The binder covers a patch of limonene-1,2-epoxide hydrolase from Actinomycetota that takes in helices, strands and the loops beside them. The surface mixes aromatic and aliphatic side chains with a few charged ones. Every structure and outcome here is computed, and none comes from an experiment.

Target sequence: MASASDNEQLVRDMLSAWERRDSRFILEHLTEDAVYHAVPLRPVIGKAALTPWVTSFEDVAPGRLEVRNQVAGGDVVMNERTDHITIEGTEVSLAICAVFEIEEGRIRAWREYFDLAGLRASLP

Starting nanobody: EVQLVESGGGLVQAGESLRLSCAASGSLDSIDFMGWYRQPPGKQREGVAAILFGITEGYAESVKGRFAISKANAKNTVYLQMNSLRPEDTAVYYCKVIEGANVYWGQGTQVTVSS

In silico complex, binder last:
């Protein structure tokens, strides 16, 4: 119970850090073997591969993340989001379901599920 | 291995536009990050615009609404359209890509905006 509550807060803090472009916080809360996977795309495996990617966010805004629902159980947190992003010059609202696997206060896996094909078909 | 060649810089008047190009060797579909950075005179390099995971655009606040990043997958090329240029946009502009843990930079192209 305390572990699930801590994990839920970690994910909220991580999303906030993402919006603030706080690369130091993000990297401190990833395990060395962390995997980020936008599931329709190729995963980024390991903190070494993630580091240059995350630090490249410091000057550019990645969009606004609107959490609709979040649940936690054990070392897993799941949320449903609407992400407000720009794709091919068009501002869109992207529905995402995400899963976070947490190990000792750090994210080991971050998976994001969304309909990329539908999104691309709807663009002008 | 990715090699980057930038072009399109020059001298322009405030309010005018420029379009920068960065031609990349290798497949754009395998690149996780493409971005434009700039180094103003006497300052550190700073981010300008990026395409994340080949789909999501991000911008620095100072350029949002004026600059647009895009890519042409068939040409392995990323672009920066710079509109309503201001003297403070004067800088060397660099293209950056990331493939896995590898970071690649272009040689830079000078943009000078006179008042």
């Amino acid at each position: 119970m305390a572990s699930a509550s801590d994990n839920e807060q970690l994910v909220r803090d991580m999303l906030s850090a993402w919006e603030r472009r706080d690369s130091r916080f993000i990297l401190e809360h990833l395990t060395e073997d962390a995997v980020y996977h936008a599931v329709p795309l190729r995963p980024v495996i390991g903190k070494a591969a993630l580091t240059p990617w995350v630090t490249s966010f410091e000057d550019v805004a990645p969009g606004r993340l609107e959490v609709r629902n979040q649940v936690a159980g054990g070392d897993v947190v799941m949320n449903e989001r609407t992400d407000h992003i720009t794709i091919e010059g068009t501002e869109v609202s992207l529905a995402i379901c995400a899963v976070f696997e947490i190990e000792e206060g750090r994210i080991r896996a971050w998976r994001e599920y969304f309909d990329l094909a539908g999104l691309r078909a709807s663009l002008p | 291995e990715v090699q980057l060649v930038e072009s399109g810089g020059g001298l322009v008047q405030a309010g005018e536009s420029l379009r920068l190009s960065c031609a990349a060797s290798g497949s754009l579909d395998s690149i996780d990050f493409m971005g434009w950075y700039r180094q103003p005179p006497g300052k550190q390099r700073e981010g300008v615009a990026a395409i994340l995971f080949g789909i999501t655009e991000g911008y620095a606040e100072s350029v949002k609404g004026r600059f647009a990043i895009s890519k042409a997958n068939a040409k392995n090329t990323v672009y920066l359209q710079m509109n309503s240029l201001r003297p403070e946009d004067t800088a060397v502009y660099y293209c950056k890509v990331i493939e896995g843990a590898n970071v690649y930079w272009g040689q830079g192209t000078q943009v000078t905006v006179s008042s």

Residues are numbered sequentially along each chain, not by an antibody scheme. Each step makes replacements in the binder and is compared with the parent sequence, the best design so far.

## Step 1: G58M

Binder Gly58, in CDR2, only grazes the target's Val60 and Ala61. What does G58M do?

Prediction: The design binds better and becomes the parent sequence. Met58 lies against the target's Phe57, Val60, Ala61 and Pro62, probably covering nonpolar surface that glycine leaves bare.

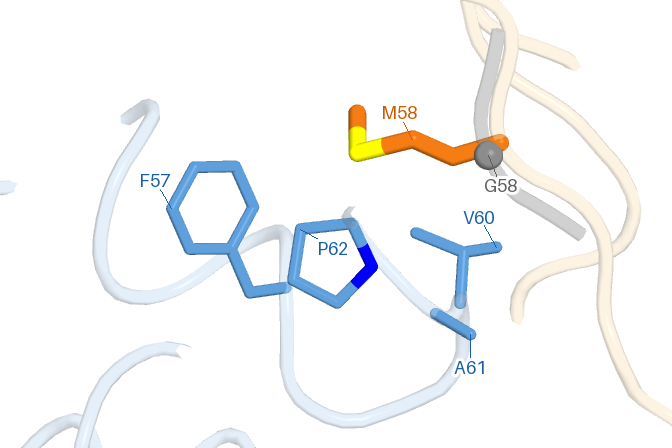
G58M beside target Phe57, Val60, Ala61 and Pro62, with the old side chain gray, the new one orange and target residues blue. Here and below, any dashes link polar atoms that lie close in one sampled model; only those that persist from model to model count as bonds in the text.

## Step 2: L52M

In CDR2, binder Leu52 rests on the target's Trp53 and Phe57. How does L52M fare?

Prediction: Affinity falls, and Leu52 stays. Methionine keeps the tryptophan contact but loses the phenylalanine, so branched leucine may fit better between these rings.

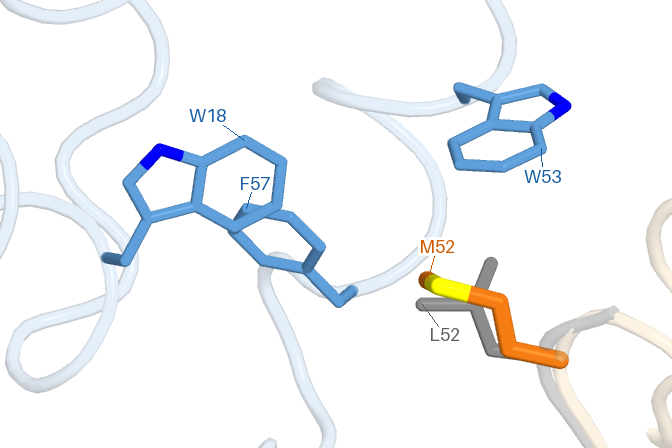
L52M with target Trp18, Trp53 and Phe57.

## Step 3: F33V and A101P

Binder Phe33 (CDR1) touches the target's Trp53 and Ser56, while binder Ala101 (CDR3) skims target Ala48, Ala49 and Pro52. What follows from F33V with A101P?

Prediction: The effect is positive, and both carry forward. Val33 contacts the target's Trp53 and Phe57, and Pro101 meets its Ala49. The binder's Tyr37 and Ala50 also reach target Phe57, although its Leu52 and Met58 lose that contact. A smaller residue 33 may let the helix settle differently, or proline may stiffen CDR3; neither replacement is tested alone.

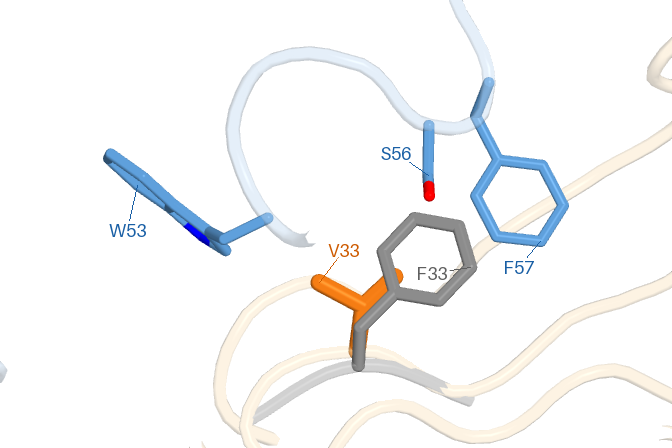
F33V with target Trp53, Ser56 and Phe57.

## Step 4: M58A

Binder Met58 now sits on the target's Val60, Ala61 and Pro62. What happens with M58A?

Prediction: The design binds worse, so Met58 remains. Alanine still touches target Val60 and Pro62 but misses Ala61. Together with the glycine comparison, this suggests that the site rewards a longer nonpolar side chain.

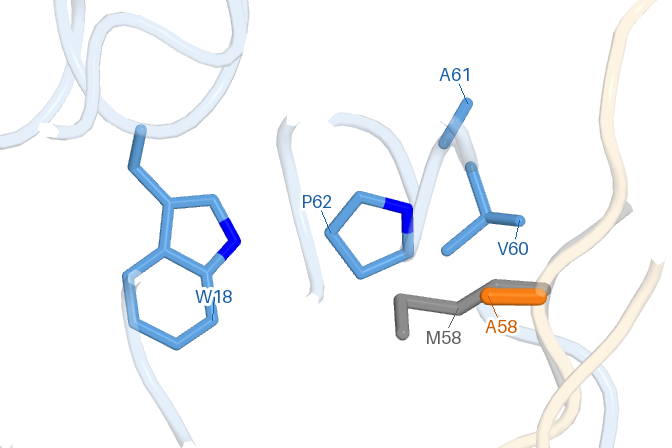
M58A with target Trp18, Val60, Ala61 and Pro62.

## Step 5: T56V and P101M

Binder Thr56 (CDR2) leans on target Ile85, and binder Pro101 on target Ala49. How do T56V and P101M change binding?

Prediction: The pair is unfavorable and is dropped. Val56 keeps its partner and Met101 adds target Ala48, but the binder's Val33 and Tyr37 let go of target Phe57 as its Leu52 and Met58 regain it. These contacts give no clear explanation.

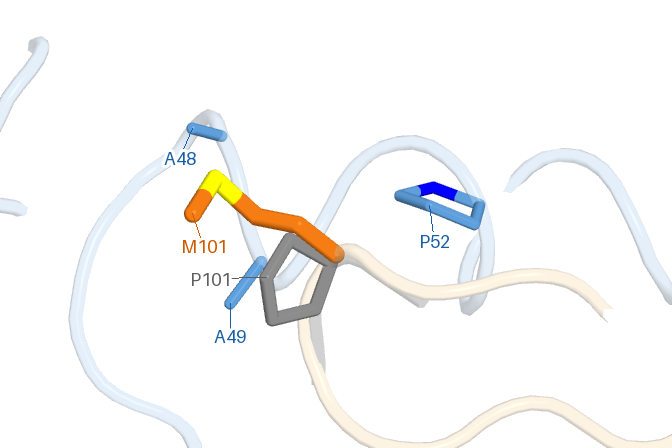
P101M with target Ala48, Ala49 and Pro52.

## Step 6: F53L

Binder Phe53, in CDR2, nestles among the target's Tyr36, Leu41, Val44 and Trp53. What is the effect of F53L?

Prediction: Affinity is about the same, and the parent sequence stands. Leucine retains all these partners except Val44, suggesting that the pocket accepts a nonpolar side chain without a ring.

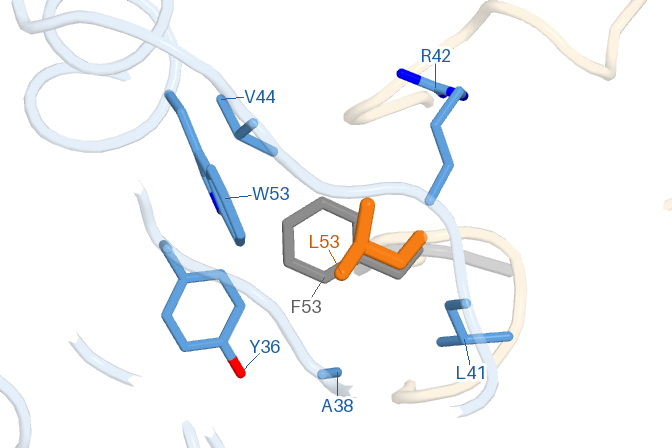
F53L with target Tyr36, Ala38, Leu41, Arg42, Val44 and Trp53.

## Step 7: F53W and I98F

Binder Phe53 occupies that pocket, and binder Ile98 (CDR3) lies on the target's Pro52 and Trp53. How do F53W and I98F fare together?

Prediction: Affinity falls sharply, and neither is kept. The binder's new Trp53 trades target Val44 for Ala38, while Phe98 keeps the same partners. Binder Tyr37 and Ala50 lose target Phe57. Extra bulk at either position may disturb the fit.

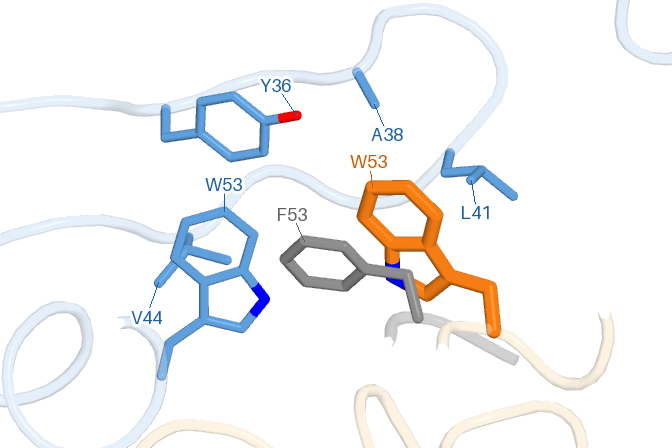
F53W with target Tyr36, Ala38, Leu41, Val44 and Trp53.

## Step 8: G35R and F53D

Binder Gly35 (CDR1) hardly reaches target Phe57, and binder Phe53 sits in its pocket. What comes of G35R with F53D?

Prediction: The effect is strongly negative, so both are discarded. Arg35 hydrogen-bonds to the backbone of target Ser56, but Asp53 touches only target Leu41. A charge in a nonpolar pocket is probably costly, though the arginine may contribute too.

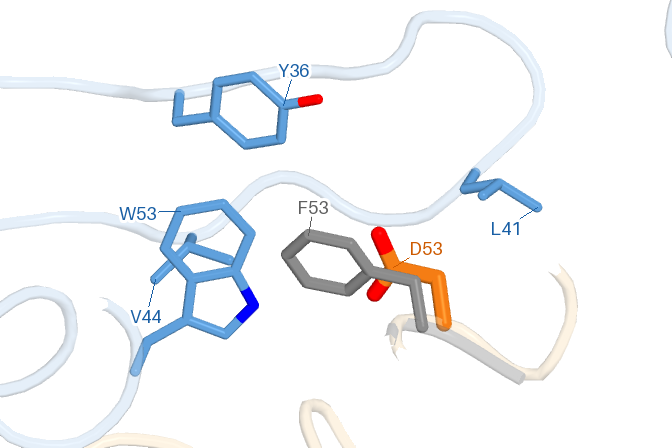
F53D with target Tyr36, Leu41, Val44 and Trp53.

## Step 9: E57Y

Binder Glu57 (CDR2) pairs backbone to backbone with target Thr86, lies along Thr86 to Glu88, and hydrogen-bonds to the backbone of target Glu88 and Gly89. What does E57Y do?

Prediction: The design binds worse, and Glu57 is retained. Tyrosine preserves the backbone pairing and touches target Ile87 and Glu88, but the side-chain hydrogen bonds vanish. The carboxylate likely suits the backbone amides of this turn better than a ring does.

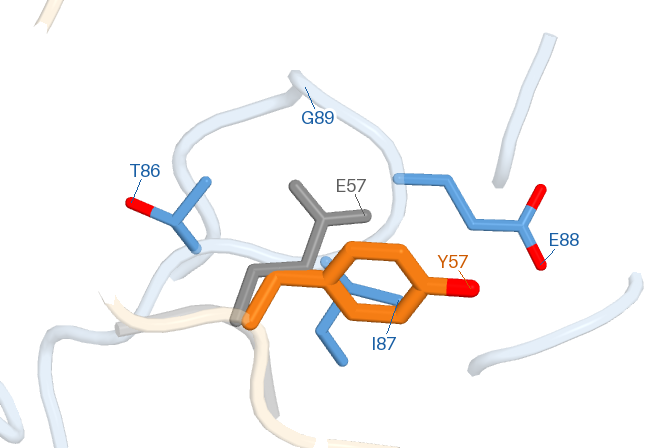
E57Y with target Thr86, Ile87, Glu88 and Gly89.

## Step 10: I55T and Y59L

In CDR2, binder Ile55 contacts the target's Leu41, Ile87 and Leu116, and binder Tyr59 shares a backbone hydrogen bond with target Ala61. What follows from I55T and Y59L?

Prediction: Affinity falls, leaving the parent sequence unchanged. Thr55 reaches only target Leu116, and Leu59 loses the backbone bond. Either the thinner nonpolar contact or the missing bond could be responsible.

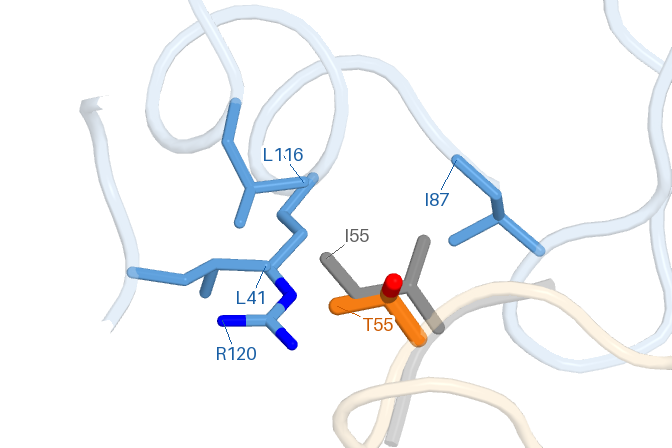
I55T with target Leu41, Ile87, Leu116 and Arg120.

## Step 11: S30N

Binder Ser30, in CDR1, just brushes target Arg42. How does S30N affect binding?

Prediction: The effect is roughly neutral, and Ser30 stays. Asparagine lies against the arginine and hydrogen-bonds to it, but such a bond may do little more than replace one to water.

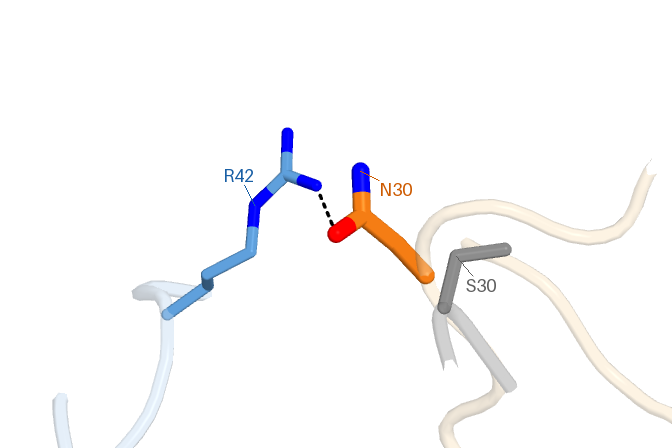
S30N with target Arg42.

## Step 12: V33L and I98V

Binder Val33 touches the target's Trp53 and Phe57, and binder Ile98 touches target Pro52 and Trp53. What happens with V33L and I98V?

Prediction: The pair is favorable and enters the parent sequence. Leu33 keeps only target Trp53, and Val98 only target Pro52. The binder's Leu52 and Met58 take over target Phe57 from its Tyr37 and Ala50, and its Ser30 hydrogen-bonds to target Arg42. One side chain growing as the other shrinks may seat the helix better, but their shares cannot be separated.

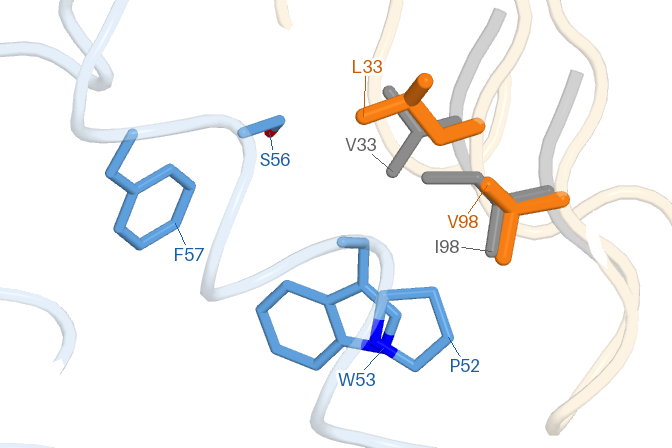
V33L and I98V with target Pro52, Trp53, Ser56 and Phe57.

## Step 13: Y59N

Binder Tyr59 holds its backbone bond to target Ala61. What is the effect of Y59N?

Prediction: The design binds worse, so Tyr59 remains. The bond survives, leaving the result unexplained by contacts. The ring may help to support the binder's own structure.

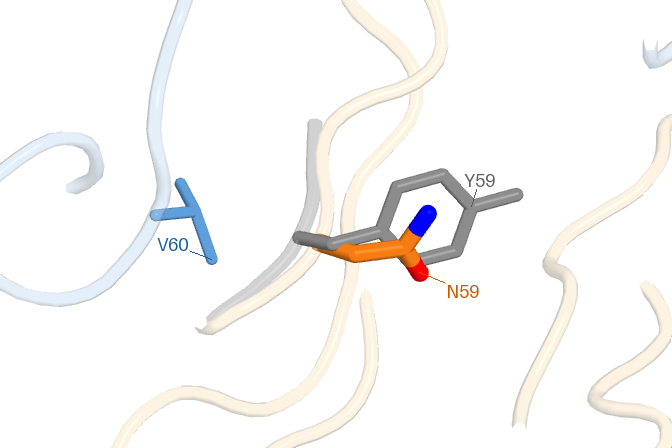
Y59N with target Val60.

## Step 14: F53H and E57K

Binder Phe53 fills the pocket by target Tyr36, and binder Glu57 engages the target's Thr86, Glu88 and Gly89. How do F53H and E57K fare?

Prediction: The effect is strongly negative, and both are dropped. The complex has no reliable modelled arrangement, so new contacts cannot be described. A more polar ring in the pocket and a reversed charge at the turn are both plausible causes.

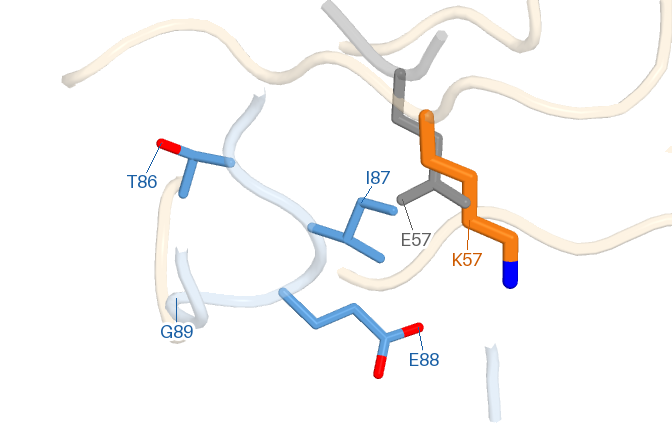
E57K with target Thr86, Ile87, Glu88 and Gly89.

## Step 15: D29Y and F53Y

Binder Asp29 (CDR1) has no lasting target contact, while binder Phe53 has its usual pocket partners. What do D29Y and F53Y bring?

Prediction: The design binds much worse and is set aside. Tyr29 finds no steady partner either. Tyr53 hydrogen-bonds to the backbone of target Arg42 and keeps only Leu41 from the pocket. Its hydroxyl may draw the ring out of place, though an indirect effect of Tyr29 is possible.

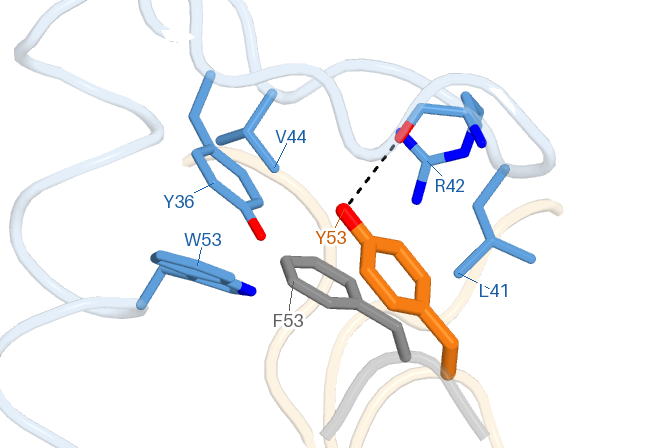
F53Y with target Tyr36, Leu41, Arg42, Val44 and Trp53.

## Step 16: K96T and V98E

In CDR3, binder Lys96 grazes target Pro52, and binder Val98 rests on it. What comes of K96T with V98E?

Prediction: Affinity falls steeply, and neither carries forward. The binder docks differently, with Thr96 making no steady contact and Glu98 forming a salt bridge to target Arg42. The new charge may be ill suited to the original seat against proline, though losing the lysine could also matter.

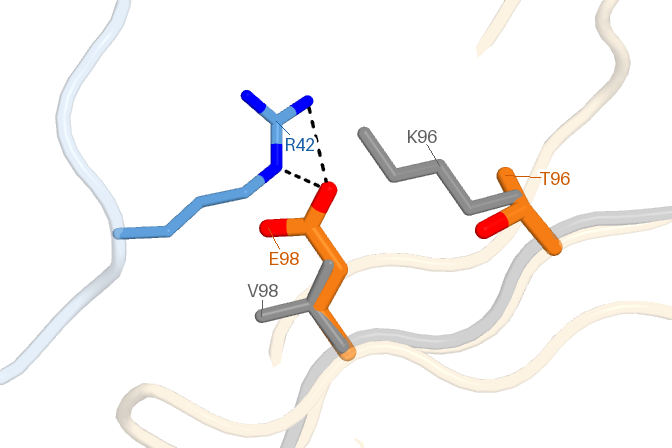
K96T and V98E with target Arg42, the old binder laid onto the new pose.

## Step 17: S30Y and D32Y

In CDR1, binder Ser30 hydrogen-bonds to target Arg42, and binder Asp32 lies on target Trp53. How do S30Y and D32Y change binding?

Prediction: The pair is unfavorable and is not kept. Tyr30 bonds to the backbone of target Arg42, and Tyr32 spreads over target Val44, Ala49 and Trp53. Binder Leu33 loses that tryptophan and binder Pro101 loses target Ala48, so the rings may displace better-fitting contacts.

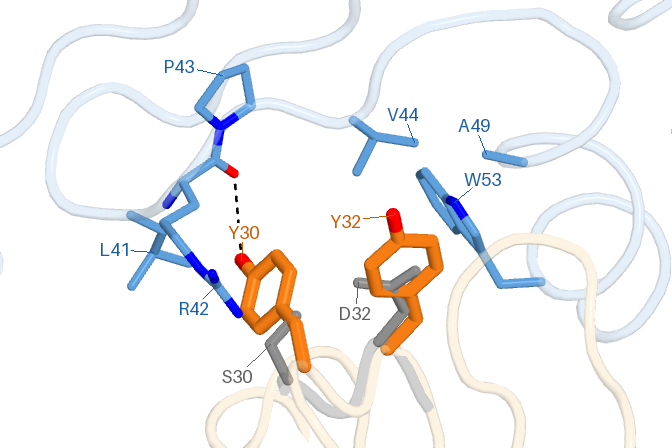
S30Y and D32Y with target Leu41, Arg42, Pro43, Val44, Ala49 and Trp53.

## The final design

The best design comes from step 12 and differs from the start by F33L, G58M, I98V and A101P. It is predicted to bind far better than the starting nanobody, with a confidently modelled interface.

Final sequence: EVQLVESGGGLVQAGESLRLSCAASGSLDSIDLMGWYRQPPGKQREGVAAILFGITEMYAESVKGRFAISKANAKNTVYLQMNSLRPEDTAVYYCKVVEGPNVYWGQGTQVTVSS

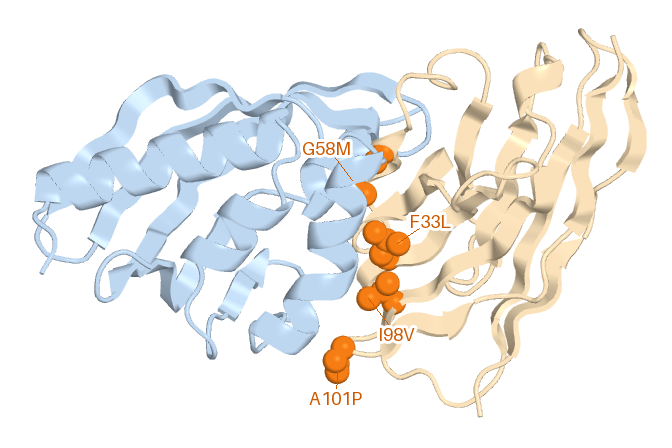
The final complex, with the target pale blue, the binder pale orange and side chains that differ from the start as orange spheres.

## What this target wants

The predictions favor an interface carried largely by CDR2. Binder position 53 suits phenylalanine or leucine in the pocket of target Tyr36, Leu41, Val44 and Trp53. Binder Leu52 spans target Trp53 and Phe57, and a long nonpolar residue such as binder Met58 covers target Val60 to Pro62. Binder Glu57 supplies hydrogen bonds to the target's backbone at Glu88 and Gly89, and binder Ile55 and Tyr59 are best retained.

Against the helical surface from target Ala48 to Trp53, the predictions favor modest nonpolar side chains: binder Leu33, Val98 and Pro101, each introduced only as part of a pair. They argue against polar or oversized residues at binder position 53 and added bulk or charge at 98, although that evidence also comes from paired replacements. Extra contacts around target Arg42 bring no predicted gain in these steps.